# Side-chain substitutions in a minibinder against phosphoglycerate mutase

The target was a bacterial 2,3-diphosphoglycerate-dependent phosphoglycerate mutase, possibly one domain of it.

Target sequence: MQLVLNGWHKNVQIFTDSRIRERDYGDLTGLNKDALARIDPKDFELWHRSYDTPPPNGESIKNVEVRVLDFLNEIIPTWEKDDIIFISTHGNSIRPMRRYFEHLSIPEMCSFEHAPGKIYSYNI

Starting minibinder sequence: NNDPDADGVQVVDVPPRVPLRVLGIEGVDPSKGYAVFRLKKSDIPNLRETLERMEKLAKELAAQ

Backbone model:
């Protein structure tokens, strides 16, 4: 069923950009995080909430931030004052977006709990 | 900068169980789980009400 956005969809420009895709968990893709935390808790802590430690063959939060900032730095200067921009994405791409707009520290960016369905609103 | 009345940039946390199609997002590959929408303010007569409905729906779907 078409929902909230249906009333304006005719005039909406819609695109995707791979720079805001979900964090790549590499070899750990699809595995149960609770099970991983139980099996090797030290390794899990090194990559899960660490800024610069990736899971094997995956991305660190720092790697995600680099590509998300590259995206924001390219696209934000193209926005006009009468534009409204909705970005729908996943939690680990939202972390660097919140850091960018809210000036979070790296520990704050890495540690906040996601709130499913929450909308983060900013003026530019 | 996290002002619910803000009308510039809206970033939506889409939980894994809420596909983009359920939120009324057309023309986007639902398997990607990410998209950008650019509109004009004139296309959204009541932004606050619209955001409240989006957030309520997303939370309801995530609770299923």
């Amino acid at each position: 069923m078409q929902l909230v956005l249906n009333g304006w969809h005719k005039n909406v420009q819609i695109f995707t950009d791979s720079r805001i895709r979900e964090r790549d968990y590499g070899d750990l893709t699809g595995l149960n995080k609770d099970a991983l935390a139980r099996i090797d808790p030290k390794d899990f802590e090194l990559w899960h909430r660490s800024y610069d430690t990736p899971p094997p063959n995956g991305e660190s939060i720092k790697n995600v931030e680099v590509r998300v900032l590259d995206f924001l730095n390219e696209i934000i200067p193209t926005w006009e004052k009468d534009d409204i921009i909705f970005i729908s994405t996943h939690g680990n791409s939202i972390r660097p977006m919140r850091r960018y707009f809210e000036h979070l520290s790296i520990p704050e960016m890495c540690s906040f709990e996601h709130a499913p369905g929450k909308i983060y609103s900013y003026n530019i | 900068n996290n002002d619910p009345d803000a009308d510039g940039v809206q970033v939506v946390d889409v939980p894994p169980r809420v596909p983009l199609r359920v939120l009324g997002i057309e023309g986007v590959d639902p398997s990607k789980g990410y998209a950008v929408f650019r509109l004009k303010k004139s296309d959204i007569p009541n932004l606050r009400e619209t955001l409240e409905r989006m957030e309520k729906l997303a939370k309801e779907l995530a609770a299923q």

All structures and binding outcomes described here were computed predictions, and none was measured experimentally.

## The binder's strands and flanking segments

The first step combined K40R, in the binder's second strand, with L57W, in its second helix, and amounted to a downgrade in predicted binding. Arginine kept the salt bridges to target E80 and D83 but lacked the one to D82, while tryptophan reached target M1. Neither substitution was isolated, and the starting design remained the baseline.

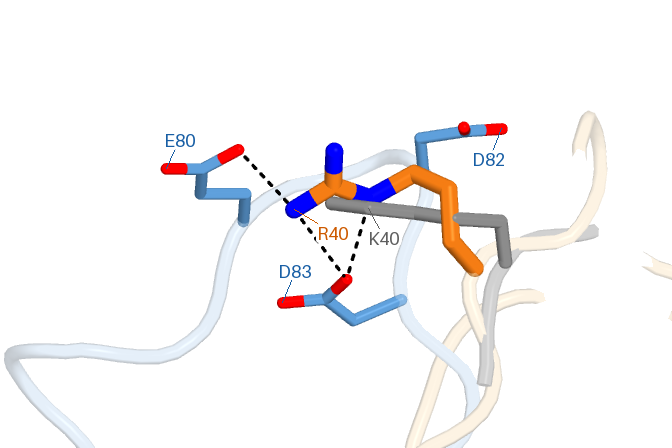
Binder K40R beside target E80, D82 and D83, with the old side chain gray, the new one orange and target residues blue. The close-ups each come from a single predicted structure, whose polar contacts are dashed; some don't hold up in repeat predictions, and the text doesn't count them.

Carrying D43E in a loop and R53F and A62S in the second helix, the binder was predicted to underperform the baseline. The original residues had rested against target N11 and grazed V4 and P116, respectively. The variant could not be placed reliably, so its contacts offered no explanation.

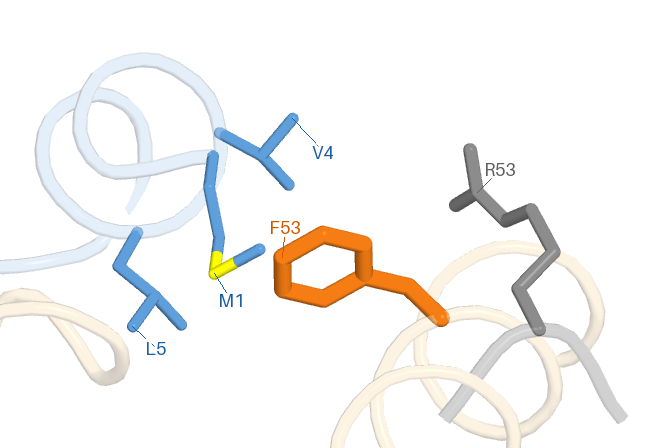
Binder R53F with target M1, V4 and L5.

With V11S and L39I, one in each strand, modelled association seemed to hold. The small, polar serine gave up valine's contacts with target I87, M97 and Y120. Isoleucine retained target V12 and the backbone bond to I84 but left F86. The contacts did not explain this tolerance, and the pair was not adopted.

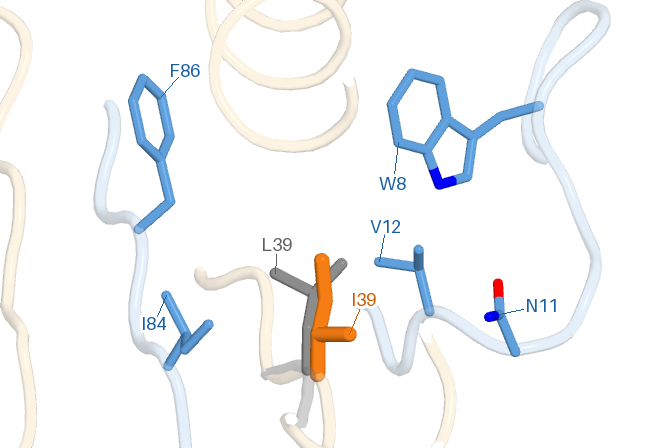
Binder L39I among target W8, N11, V12, I84 and F86.

The loop variant D7R, G24W and V28N was predicted to associate about as readily as the baseline, which stayed in place. Tryptophan spread across target G91, I94 and H114 to P116, whereas binder position 7 lost its backbone bond to target N123 and position 28 made no lasting contact. Gains and losses may have cancelled.

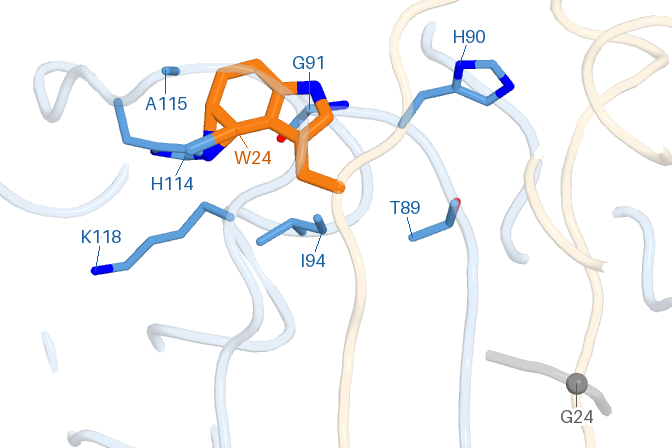
Binder G24W near target G91, I94, H114 and A115, with the old binder overlaid on the new pose.

Predicted affinity increased greatly with D13L, in the first strand, and P16E, just beyond it. Aspartate had lain against target I94, with backbone bonds to G117 and K118. In a shifted pose, leucine settled among target I87, M97, Y120 and Y122, taking over the backbone bond to Y120 from binder V11. Glutamate touched target H90 and formed a backbone bond with T89, where proline had made no stable contact.

The strand thus appeared to slide by two residues. Leucine plausibly suited the hydrophobic site, and removing proline freed a backbone amide, but neither substitution could be credited alone. This variant became the baseline.

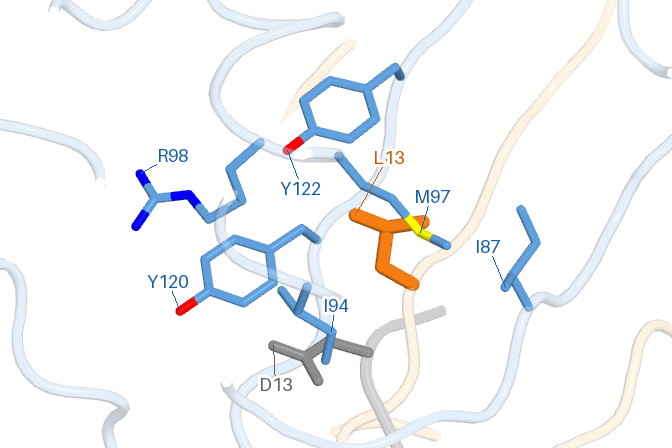
Binder D13L among target I87, I94, M97, Y120 and Y122, with the old binder overlaid on the new pose.

## The sheet around target I84 and F86

Q10N, in the first strand, neither helped nor hurt computed binding and was not retained. The shorter amide preserved backbone pairing with target D83 and I85 and contact with I84, but lost glutamine's hydrogen bonds to target S121, Y122 and N123. These appeared dispensable in this background.

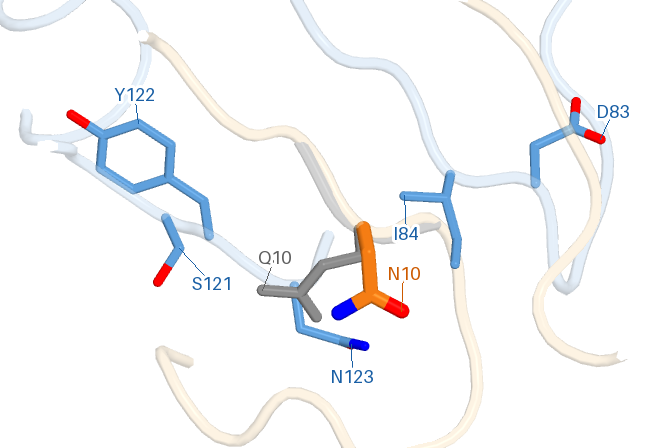
Binder Q10N with target D83, I84 and S121 to N123.

L39I, now made alone, was an upgrade to predicted binding and entered the baseline. Isoleucine kept target V12 and the backbone bond to I84, while shedding leucine's side-chain contacts with I84 and F86. Elsewhere, binder V14, V36 and R38 gained contacts with target F86, F71 and D83, respectively. A β-branched residue may have suited the strand, a benefit perhaps masked earlier by V11S.

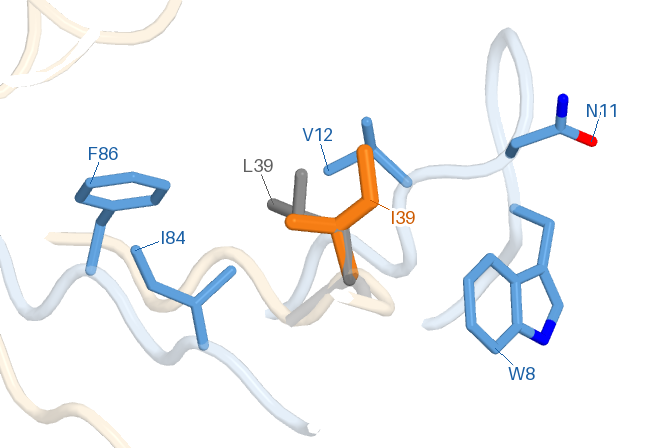
Binder L39I beside target W8, N11, V12, I84 and F86.

When Q10N was repeated, the variant underperformed the new baseline in predicted binding. The same hydrogen bonds to target S121, Y122 and N123 disappeared, but now binder V9 also lost target I124, and binder V14 lost target F86. The value of glutamine's reach therefore seemed to depend on the surrounding interface.

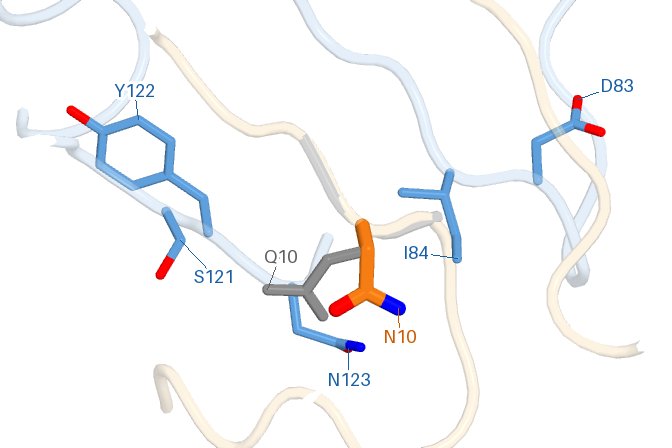
Binder Q10N beside target D83, I84 and S121 to N123.

## The loops and helices

With the loop substitutions V28I and Y34W, modelled association seemed to deteriorate. Isoleucine made firmer contact with target I14. Tryptophan kept target I20, R21 and T89, added H90 and bonded to the backbone of D17, but abandoned tyrosine's packing along T16 to S18. The larger ring may have fitted less well, although its effect was not isolated.

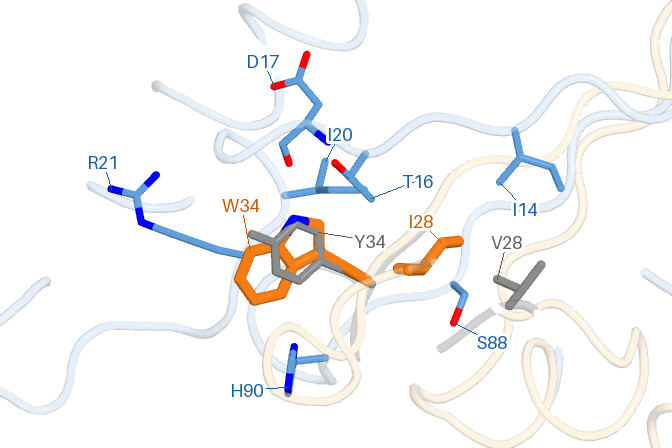
Binder Y34W and V28I with target I14, T16, D17, I20, R21 and H90.

The variant bearing D7E, P19V and E55Q was predicted to associate more readily, and all three substitutions were carried forward. In the second helix, glutamine kept contact with target I119 and added hydrogen bonds to the backbones of G117 and I119. An amide can donate to backbone carbonyls as a carboxylate cannot, which offered one possible explanation. Binder position 7 stayed peripheral, and position 19, in the first helix, still met target F86.

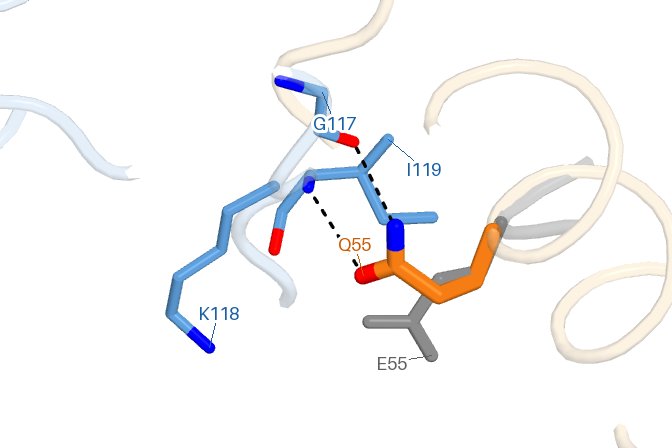
Binder E55Q beside target G117, K118 and I119.

Predicted affinity was maintained with D3E, near the binder's amino terminus, and the baseline was unchanged. Previously only brushing target N123, this position gained a backbone hydrogen bond to it while binder A6 lost its own, suggesting an even exchange.

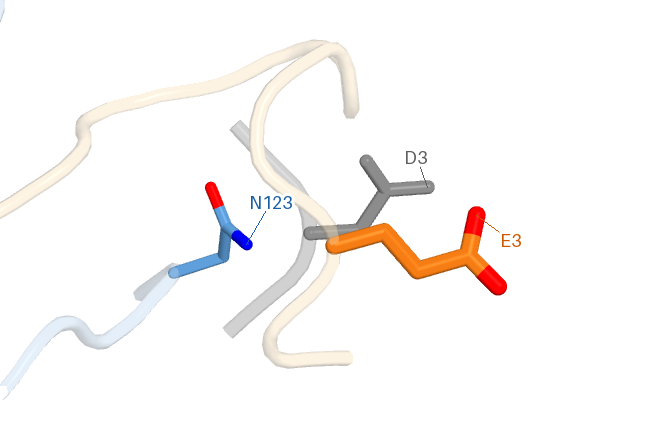
Binder D3E with target N123.

The next step, V12A with Q55H and K59L, severely hurt computed binding. The pose shifted, and alanine retained neither valine's packing against target I84 and F86 nor its strand pairing with I85 and I87. In the second helix, histidine lost the bonds to target G117 and I119, and leucine lost lysine's contact with G117. Weakening strand and helix together may have dislodged the binder.

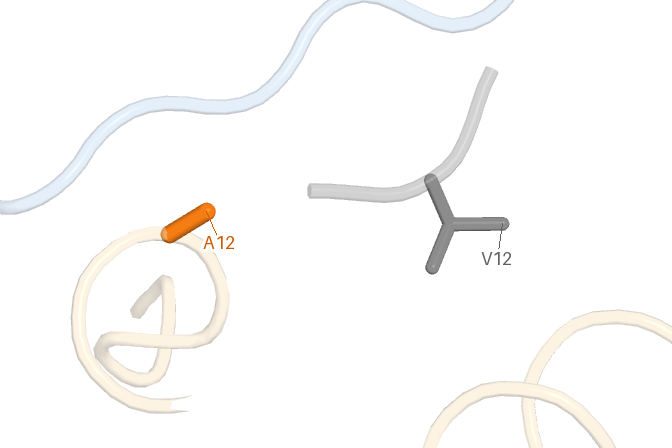
Binder V12A, with the old binder overlaid on the new pose and no target residue close enough to draw.

M54I and A62P, both in the second helix, constituted a large downgrade in predicted binding. Isoleucine kept target F86 and added V4, but proline lost alanine's contact with target P116, and several first-strand contacts disappeared. Proline and β-branched residues both tend to disfavor helices, so either could have disturbed this one.

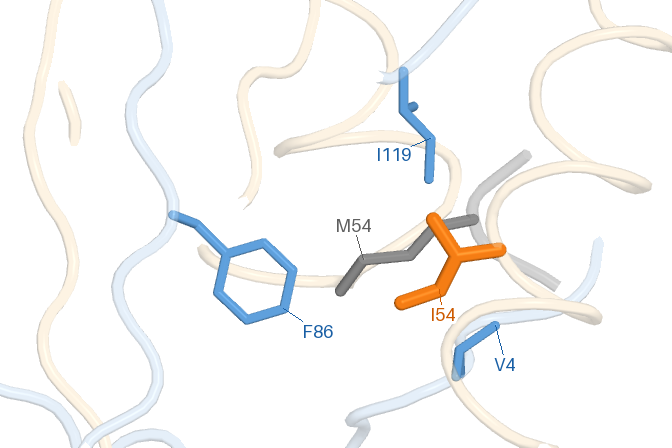
Binder M54I among target V4, F86 and I119.

## The paired strands and their neighbors

Carrying A35P at the start of its second strand, the binder fell short of the baseline in predicted binding. Proline preserved backbone bonding to target S88 and added packing there, so local contacts did not explain the result. Its rigid ring may have shifted neighboring segments, since binder V14 lost target I119 and binder V19 lost target F86.

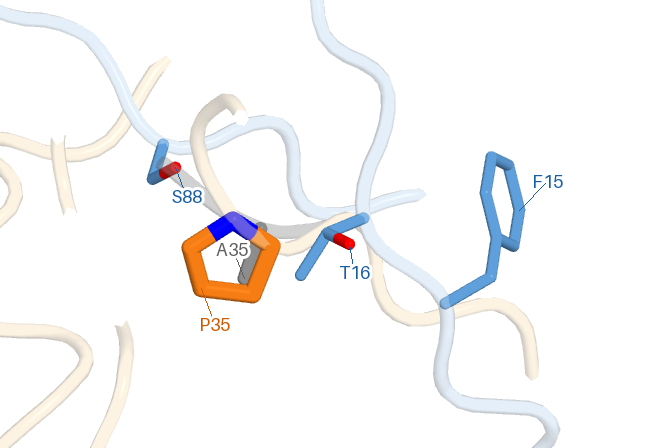
Binder A35P beside target F15, T16 and S88.

With V19A and Y34R, computed association appeared to hold, and neither was kept. Alanine no longer reached target F86. Arginine retained target I20 and exchanged tyrosine's other packing for hydrogen bonds with target H90 and the D17 backbone, which perhaps compensated.

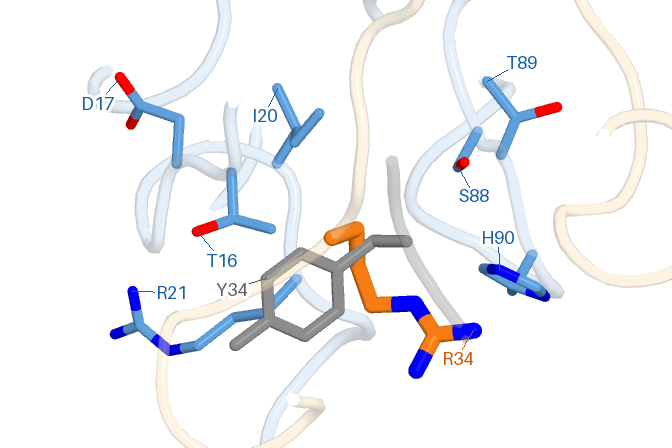
Binder Y34R among target T16, D17, I20, R21, T89 and H90.

The V12I variant was expected to associate about as readily as the baseline and did not replace it. Still β-branched and hydrophobic, the residue preserved pairing with target I85 and I87 and contact with F86, trading I84 for S121. Binder Q10 lost its side-chain hydrogen bonds without evident net cost.

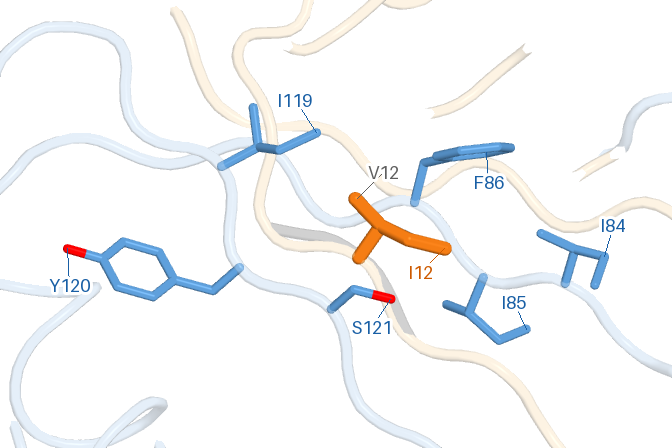
Binder V12I with target I84, I85, F86 and S121.

Predicted affinity was likewise maintained with E16Q and R38V, which were not adopted. Glutamine kept the backbone bond to target S88 and added packing there. Valine preserved pairing with target Q13 and contact with I85, but lost arginine's interactions with T78 and W79 and its salt bridge to D83. Backbone pairing may have mattered more than charge here.

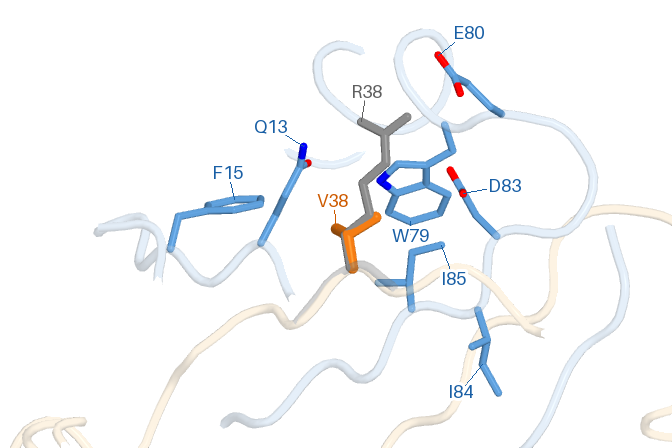
Binder R38V among target Q13, W79, D83 and I85.

F37L, in the second strand, hurt modelled binding. Leucine still met target V12 and F86 and kept the backbone bond to F86, but no longer reached I14. The aromatic ring probably spanned this hydrophobic surface better.

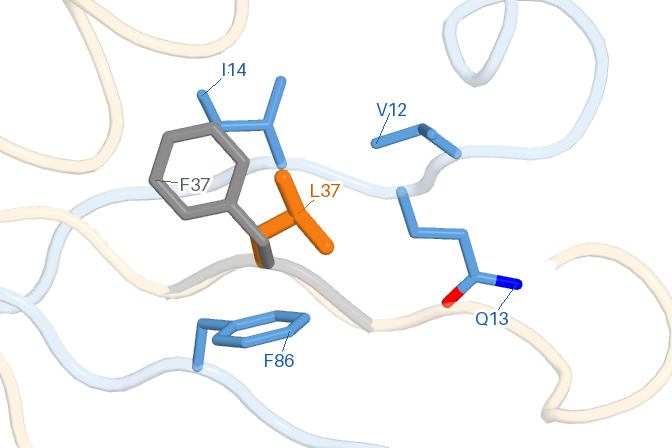
Binder F37L beside target V12, Q13, I14 and F86.

Together, A6L, L23Y and M54L were a large downgrade to predicted binding. Binder position 6 lost its backbone bond to target N123. Position 23, in the first helix, exchanged a glancing contact with target F86 for a backbone bond to H90, while position 54 still met F86. The pose shifted and first-strand packing was lost, with no single substitution identifiable as the cause.

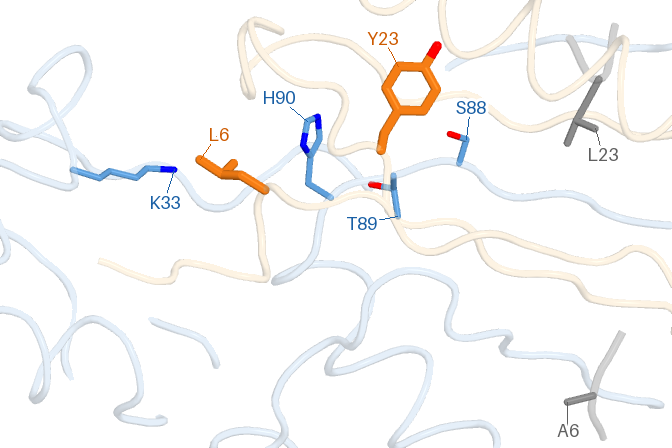
Binder L23Y and A6L with target K33, S88, T89 and H90, the old binder overlaid on the new pose.

## The interface as a whole

The best design carried D7E, D13L, P16E, P19V, L39I and E55Q, and was predicted to bind far better than the start.

Final sequence: NNDPDAEGVQVVLVPERVVLRVLGIEGVDPSKGYAVFRIKKSDIPNLRETLERMQKLAKELAAQ

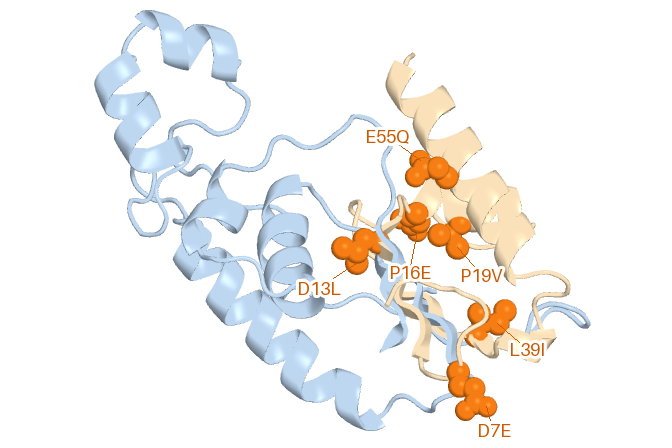
The final complex, with the target pale blue, the binder pale orange and side chains differing from the start as orange spheres.

The predictions favored a binder that paired two strands with the target's backbone and supported them with hydrophobic side chains. In the first strand, this meant valine or isoleucine at position 12 against target F86, leucine at 13 among target I87, M97, Y120 and Y122, and glutamine as the safer choice at 10. In the second, phenylalanine at 37 and isoleucine at 39 were each preferred to leucine. The favored helix offered a neutral amide at 55 to the backbones of target G117 and I119, although this preference, like that at 13, came from combined substitutions.

Binder positions 3, 7 and 38 tolerated the replacements tried, and extra bulk in the loops brought no predicted gain. The predictions disfavored proline at 35 and, most strongly, combinations that loosened the first strand's packing while also altering the second helix.